The target is a bacterial DUF5655 domain-containing protein: MNNPNVDEFLSSLKTFLKNYLTQYKIDFLIKTPKSLKANIHLNEKFFIAVRYNARNGRMDFSLIQDNKRIFGYDNLKEWHYHPYKNPSEHISCDKPSTDKILYEIKKVFEAAK

The starting binder is a nanobody of 119 residues: EVQLVESGGGLVQAGGSLRLSCAASGFTISDYFMYWYRQAPGKQRVVVASIQIAGVGGRSNSVKGRFTISRDNAKNTVYLQMNSLKPEDTAVYYCARNSLRRPGIIDHWGQGTQVTVSS

Folding the sequences together gives this model.
């Protein structure tokens, strides 16, 4: 199956954002048919950095608090989540759905805010 | 009071299998990131496997293909299935809960269960 284009990815993303988050503002830094870089602001201290490349399926979801990533997932080489505690003990994970990623981001955001 | 109680450790021959259990109380395991760590003699405690809030499982490269983390939310229990055990897997295994406020921080540890793999 082909990777979804940016519009398809974004439509799915917005559905899950609406399901889990009551207030957000999306700031598009890059938006083309094949490339997405967006910051989804939750409040003055928190945003979700989203990167998606439809050409190769690369994704990165990062919850940022005060300019530091405190939680996230990406599939560089393979799926894994952040933070790592010991870089020499690399942990890979099963492929998460966007639904699961955003649910977990909500849980961390609510605990940390 | 948050408690994590590991069980299922023991002595096993190389190539064998063990299943560790971590019974949790004082919180709901599916609301947290849960981990198995291990500590071999003279070494630092290192992560072996993880299960995320949404149930996504993870494992270190050293145990990939051999160890599987799982959970039973009804029993509030996390498991580690260990197959194809090797002498280098000998360690005390710890169940751990991540701090949601600071996801890189473990805020509760179990007492540990000894796993010894003989050649």

The site has a helical side, where the target's Lys100, Glu104 and Lys107 lie beside the nonpolar Val108 and Ala111. Strands contribute the aromatic Phe71, Tyr73 and Tyr81, plus Ile91 to Cys93, and loops add Tyr84, Asn86 and Asp94. Numbering runs sequentially along each chain and follows no antibody scheme.

Every structure and effect here is computed by a predictive model, and none is measured. Each mutant is made from, and compared with, the best design so far, called the baseline.

The first substitution is Asp31→Tyr in the binder's CDR1, where the aspartate forms a salt bridge with the target's Lys107. Relative to the baseline, it seems to strongly disfavor complex formation in the model. The mutant has no reliable predicted placement on the target. Lost charge pairing could be responsible, as could the bulk of the ring.

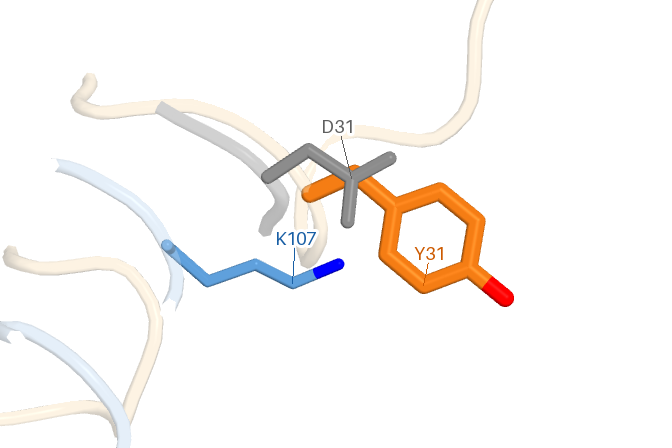
Asp31→Tyr beside Lys107, with the old side chain in gray, the new one in orange and the target in blue. These views use one predicted model apiece and draw its polar contacts as dashes; some don't hold up in repeat predictions, and the text doesn't count them.

Ala54→Ser changes a CDR2 residue that rests against the target's Lys100 and Glu104 and hydrogen bonds to Glu104 through its backbone. Per the model, this probably boosts affinity. Serine keeps those contacts and adds a side-chain hydrogen bond to Glu104, so the likely benefit is a hydroxyl that reaches the carboxylate while taking little extra room. Ser54 joins the baseline.

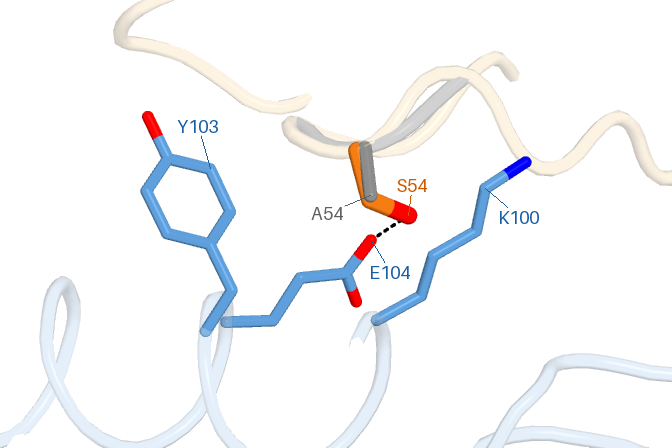
Ala54→Ser with the target's Lys100, Tyr103 and Glu104.

Arg59→Tyr, also in CDR2, replaces an arginine that pairs backbone to backbone with the target's Ser92 and forms a salt bridge with Asp94. Modeling suggests that the binder loses much of its affinity. No trustworthy complex emerges, but a neutral ring is plausibly a poor substitute for a positive charge next to Asp94.

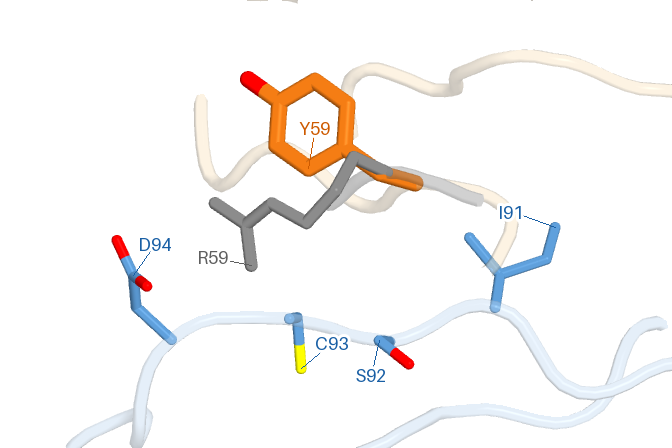
Arg59→Tyr with the target's Ile91 through Asp94.

Gly57→Lys adds a side chain where the binder's backbone hydrogen bonds to that of the target's Asp94. This mutant is predicted to gain affinity. The backbone bond persists, and the framework's Val46 now touches the target's Asn86. Lysine forms no salt bridge, so the local contacts don't explain the gain, though a looser attraction to Asp94 is possible. Lys57 is carried forward.

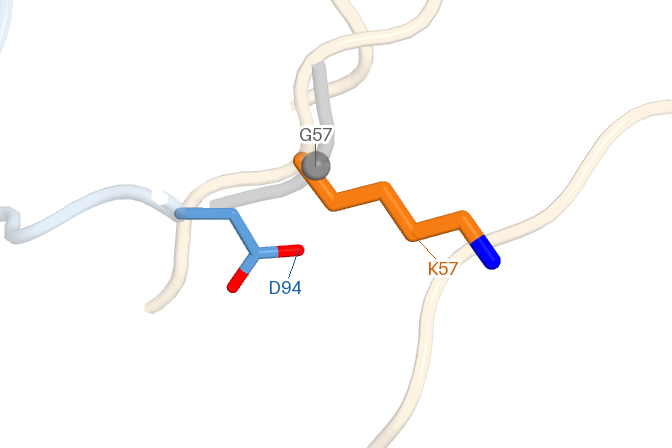
Gly57→Lys beside the target's Asp94.

The next mutant combines Val56→Tyr in CDR2 with Arg101→Met in CDR3. The valine sits against the target's Cys93 and Pro96, the arginine against Ala111. In the model, the pair seems to strongly disfavor complex formation, leaving no dependable binding geometry. Tyrosine may be too large for the valine's niche, but the two effects cannot be separated.

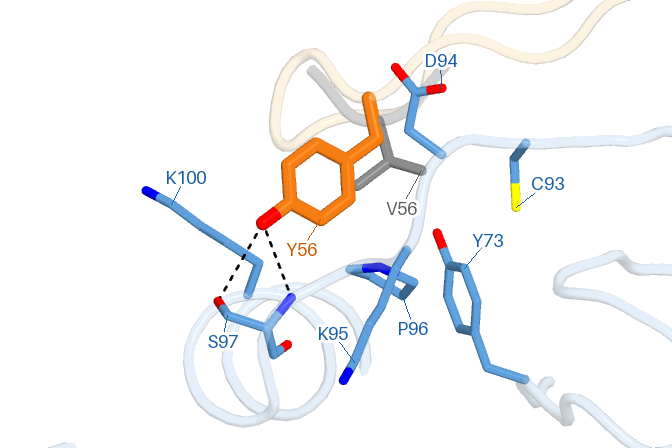
Val56→Tyr among target residues including Tyr73, Cys93, Pro96 and Lys100.

Arg59→Ser shortens the binder residue that links to the target's Ser92 backbone and Asp94 carboxylate. Per the model, this probably lowers affinity. Serine preserves the backbone bond but gives up the salt bridge, which is the likely cost. In the framework, Val46 also parts from the target's Asn86, and Asn61 loses its backbone bond to the target's His90.

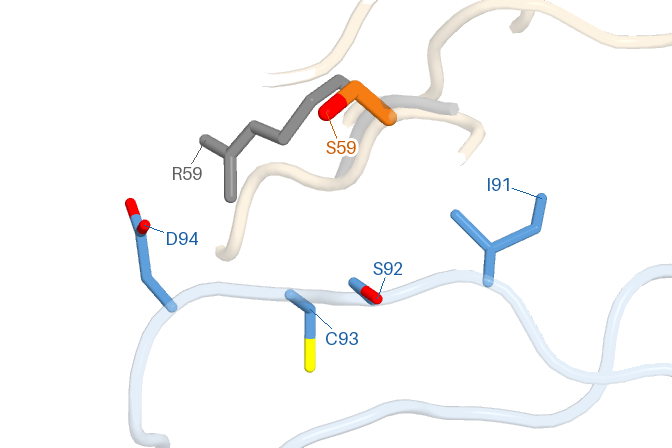
Arg59→Ser with the target's Ile91 through Asp94.

Ile29→Val and Tyr35→Ile come together in CDR1. Ile29 has no lasting contact with the target, while Tyr35 only grazes the target's Tyr81 and Pro83. Modeling suggests that the binder gains affinity, and both substitutions enter the baseline.

Ile35 now lies against the target's Tyr84, which also picks up a hydrogen bond from the binder's Asn98. Elsewhere, the binder's Val47 backbone bonds to Asn86, and its Gln52 meets Glu104. A compact hydrophobic side chain may let the Tyr84 loop settle closer. Val29 makes no steady contact, but it could help by shaping CDR1, so the credit belongs to the pair.

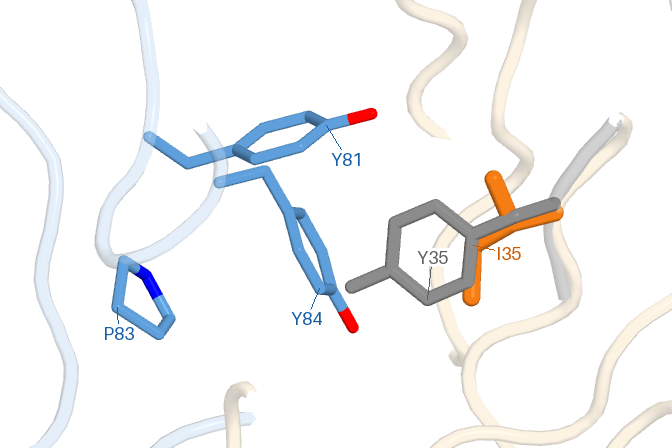
Tyr35→Ile with the target's Tyr81, Pro83 and Tyr84.

Asn98→Val alters the CDR3 residue that now touches and hydrogen bonds to the target's Tyr84. This mutant is expected to lose affinity. Valine holds no steady contact, and the binder's Pro103 separates from the target's Pro83. The likely reason is that a hydrocarbon side chain cannot reproduce the amide's hydrogen bond.

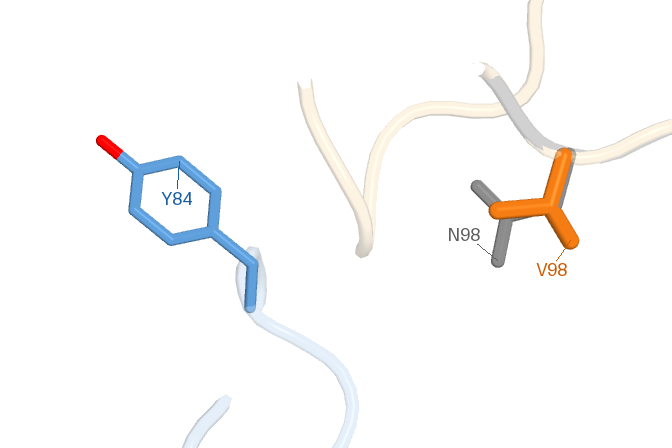
Asn98→Val beside the target's Tyr84.

Gln52→Ser is next, paired with Asn98→Glu. Gln52, in CDR2, hydrogen bonds to the target's Tyr73 and leans on Tyr81 and Glu104, while Asn98 engages Tyr84. Relative to the baseline, the pair seems to disfavor the modeled complex.

Ser52 bonds to Glu104 instead of Tyr73, and Glu98 finds no lasting partner. The binder's Phe33 shifts from the target's Val108 to Tyr81, and the framework lets go of Asn86. This mutant alone cannot tell us which substitution matters more.

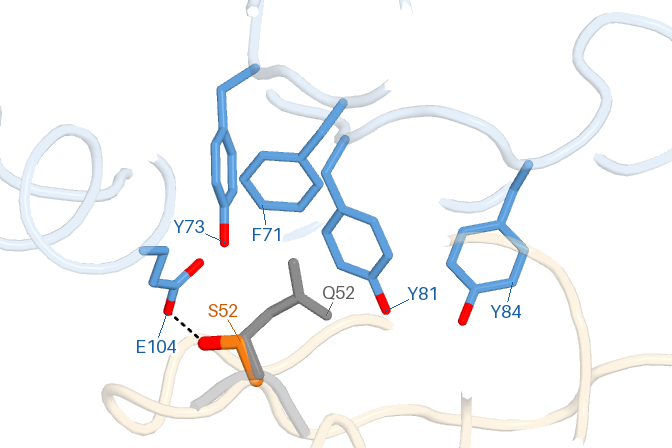
Gln52→Ser with the target's Phe71, Tyr73, Tyr81, Tyr84 and Glu104.

Ile53→Phe puts a ring where CDR2 lies against Tyr103 and Lys107 on the target's helix. Per the model, this probably lowers affinity sharply. Phenylalanine contacts Glu104, Lys107 and Val108, and its neighbors rearrange: the binder's Phe33 leaves Phe71 and Val108 for Tyr81, while its Gln52 moves from Tyr81 to Phe71. The larger side chain appears to crowd Phe33 out of its hydrophobic patch. The Asp31 salt bridge to Lys107, absent from the current baseline, returns without making up the loss.

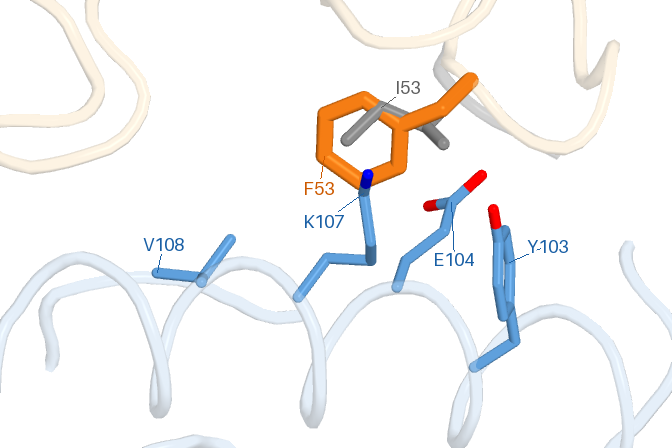
Ile53→Phe with the target's Tyr103, Glu104, Lys107 and Val108.

Phe33→Ser and Gly58→Val change CDR1 and CDR2 together. The phenylalanine contacts the target's Phe71, Glu104 and Val108, and the glycine backbone hydrogen bonds to Tyr81. Modeling suggests a large loss of affinity, with no convincing docked arrangement. Removing the ring could leave a gap, and adding valine could cause crowding, but neither effect is isolated here.

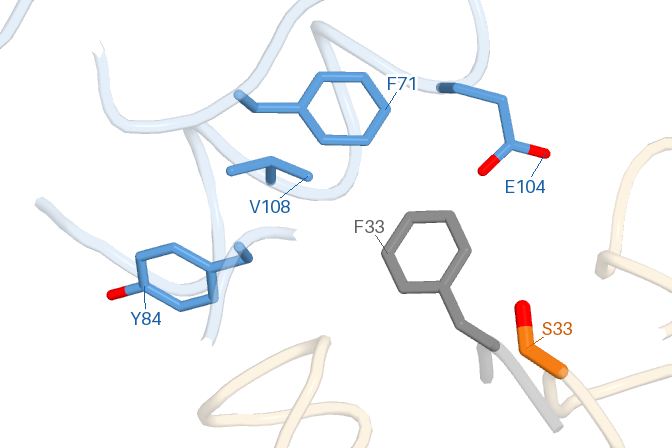
Phe33→Ser with the target's Phe71, Tyr84, Glu104 and Val108.

Phe33→Tyr adds a hydroxyl to that same ring against the target's Phe71, Glu104 and Val108. This mutant is predicted to lose a great deal of affinity. The model cannot place it with confidence, so the explanation is tentative: the patch may lack either the room or a suitable hydrogen bonding partner for a buried hydroxyl.

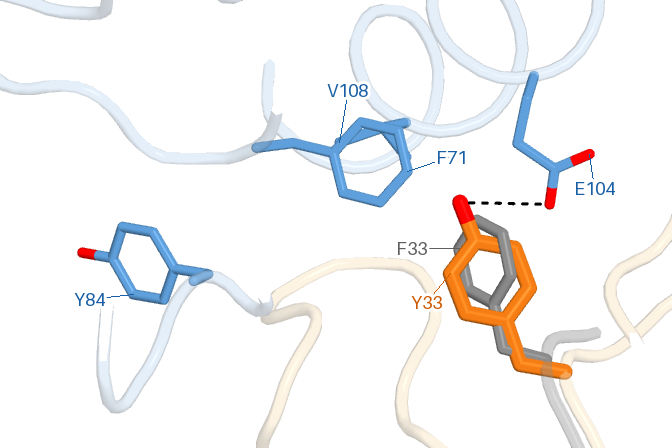
Phe33→Tyr with the target's Phe71, Tyr84, Glu104 and Val108.

Lys57→Asn puts a neutral amide on the binder residue whose backbone pairs with the target's Asp94. Relative to the baseline, it seems to disfavor complex formation in the model. The backbone bond is unchanged, so the contacts offer no explanation, although the result fits the idea that positive charge helps near Asp94.

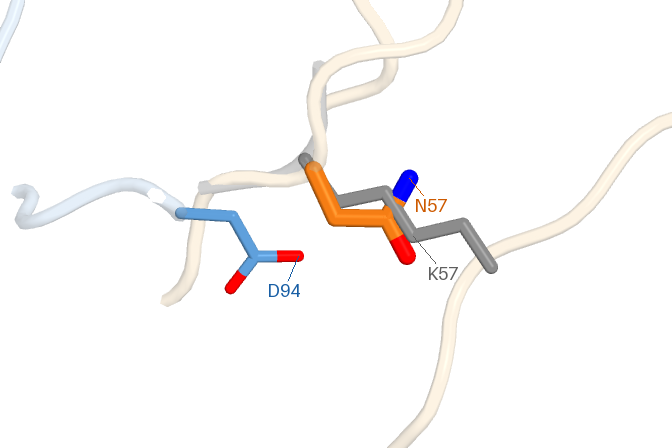
Lys57→Asn beside the target's Asp94.

Asn98→Phe swaps the binder's amide, hydrogen bonded to the target's Tyr84, for an aromatic ring. Per the model, this probably causes a steep drop in affinity. The ring touches Pro83 and Tyr84, but the hydrogen bond is gone, as are the links from the binder's Val46 and Val47 to Asn86 and from its Asn61 to His90. The added bulk may push this target loop away from the framework.

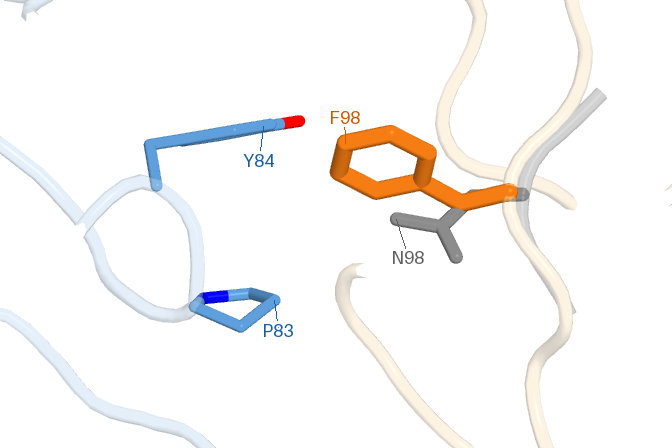
Asn98→Phe with the target's Pro83 and Tyr84.

Gln52→Ser now appears alone, replacing the glutamine that bonds to the target's Tyr73 and touches Tyr81 and Glu104. Modeling suggests that the binder retains about the same affinity, and the baseline keeps Gln52.

Serine's hydrogen bond to Glu104 may offset what is lost. The binder's Phe33 again trades Val108 for Tyr81, while its Ile53 leaves Tyr103 and its Val56 leaves Lys100. Since all this is tolerated, the earlier double mutant's predicted loss points to Asn98→Glu, alone or in combination with the serine.

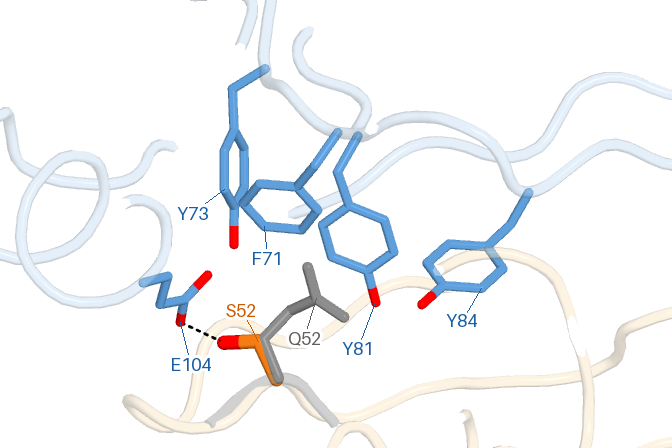
Gln52→Ser among the target's Phe71, Tyr73, Tyr81, Tyr84 and Glu104.

Lys57→Thr places a short, branched side chain at the binder's backbone link to the target's Asp94. This mutant is expected to lose affinity. Again the backbone bond survives and the contacts show no cause. Lysine ranks above glycine, asparagine and threonine here, which is consistent with a longer-range electrostatic benefit.

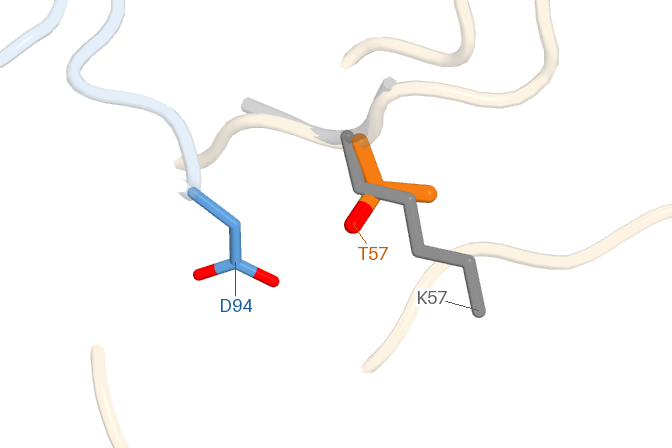
Lys57→Thr beside the target's Asp94.

Gly58→Arg introduces a long, charged side chain where the CDR2 backbone hydrogen bonds to the target's Tyr81. In the model, it seems to strongly disfavor complex formation, and no reliable arrangement is found. Both mutants that replace this glycine fare this way, suggesting that the backbone runs too close to the target to fit a sizable side chain.

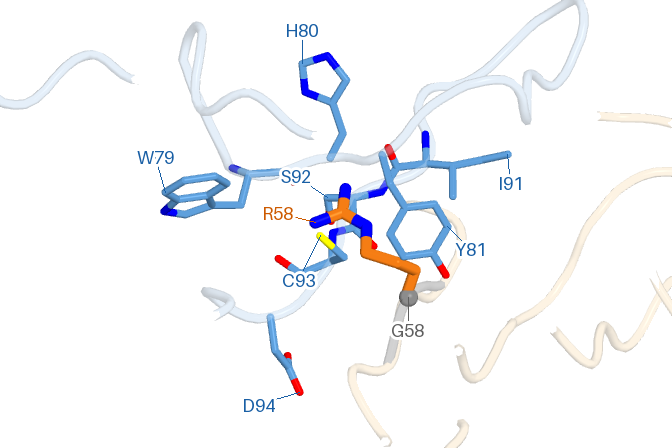
Gly58→Arg laid onto the baseline's pose, with the target's Trp79 through Tyr81 and Ile91 through Asp94.

Arg59→Asn puts an amide in place of the binder's arginine, with its backbone bond to the target's Ser92 and salt bridge to Asp94. Per the model, this probably lowers affinity by a wide margin. Asparagine adds hydrogen bonding to Ser92 but loses the salt bridge. The binder's Ile35 also separates from Tyr84, and its Val46 and Val47 from Asn86. Polarity alone apparently cannot stand in for arginine's charge and reach.

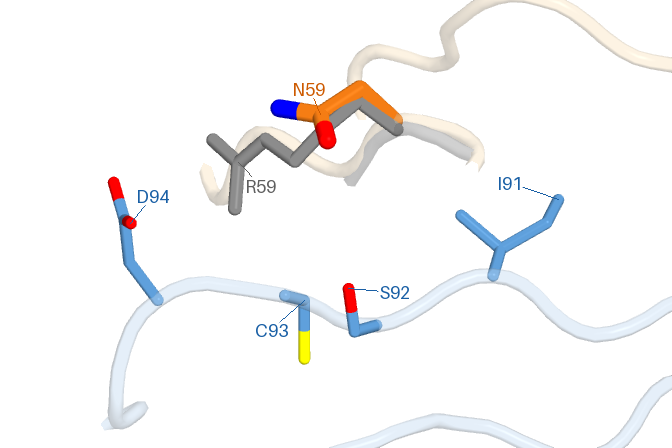
Arg59→Asn with the target's Ile91 through Asp94.

Arg59→Tyr returns on the current baseline, where the arginine still engages the target's Ser92 and Asp94. Modeling suggests that the binder again loses much of its affinity. This time the contacts can be read: the backbone bond remains and the salt bridge disappears. The binder's Lys64 gains a hydrogen bond to Ser92, while its Leu100 slips off Lys107 and Val108. Every replacement tried at position 59 removes the positive charge, making that the likeliest shared cause.

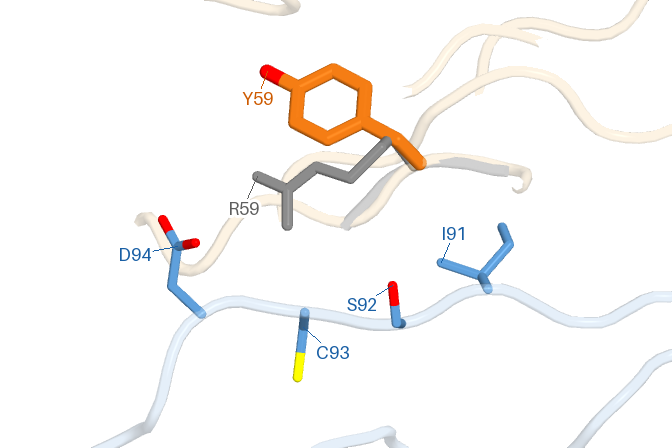
Arg59→Tyr alongside the target's Ile91, Ser92, Cys93 and Asp94.

The best design of the series carries Ile29→Val, Tyr35→Ile, Ala54→Ser and Gly57→Lys. It ranks far above the start in the predictions, with a confidently modeled interface.

Its sequence is: EVQLVESGGGLVQAGGSLRLSCAASGFTVSDYFMIWYRQAPGKQRVVVASIQISGVKGRSNSVKGRFTISRDNAKNTVYLQMNSLKPEDTAVYYCARNSLRRPGIIDHWGQGTQVTVSS

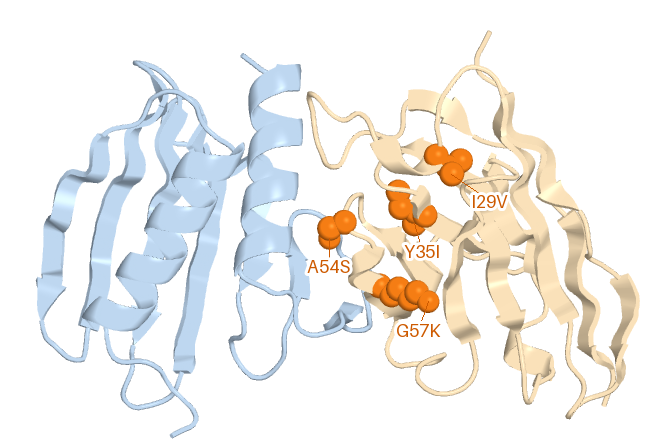
The whole final complex, with the target in pale blue, the binder in pale orange and the side chains that differ from the start as orange spheres.

What the predictions favor against this target is, first, a CDR2 whose backbone pairs with the target's Ser92 and Asp94, with positive charge nearby. That means arginine at binder position 59 for the salt bridge, lysine at 57 and glycine between them. Along the target's helix, they favor closely fitted side chains: Phe33 against Phe71 and Val108, Ile53 against Tyr103 and Lys107, and a small hydrogen bond donor, Ser54, at Glu104. Around the target's Tyr84, they favor the binder's Asn98 and a compact Ile35, the latter tested only together with Val29. Position 52 accepts either glutamine or serine.

The predictions argue against removing the charge at binder positions 57 and 59, filling the space at 58, or giving up the amide at 98. They also warn against new aromatic bulk: tyrosine at 31 or 33 and phenylalanine at 53 or 98 each carry a large predicted penalty, as does Tyr56 combined with Met101. In the model, this surface rewards a close fit and well-placed polar partners more than added size.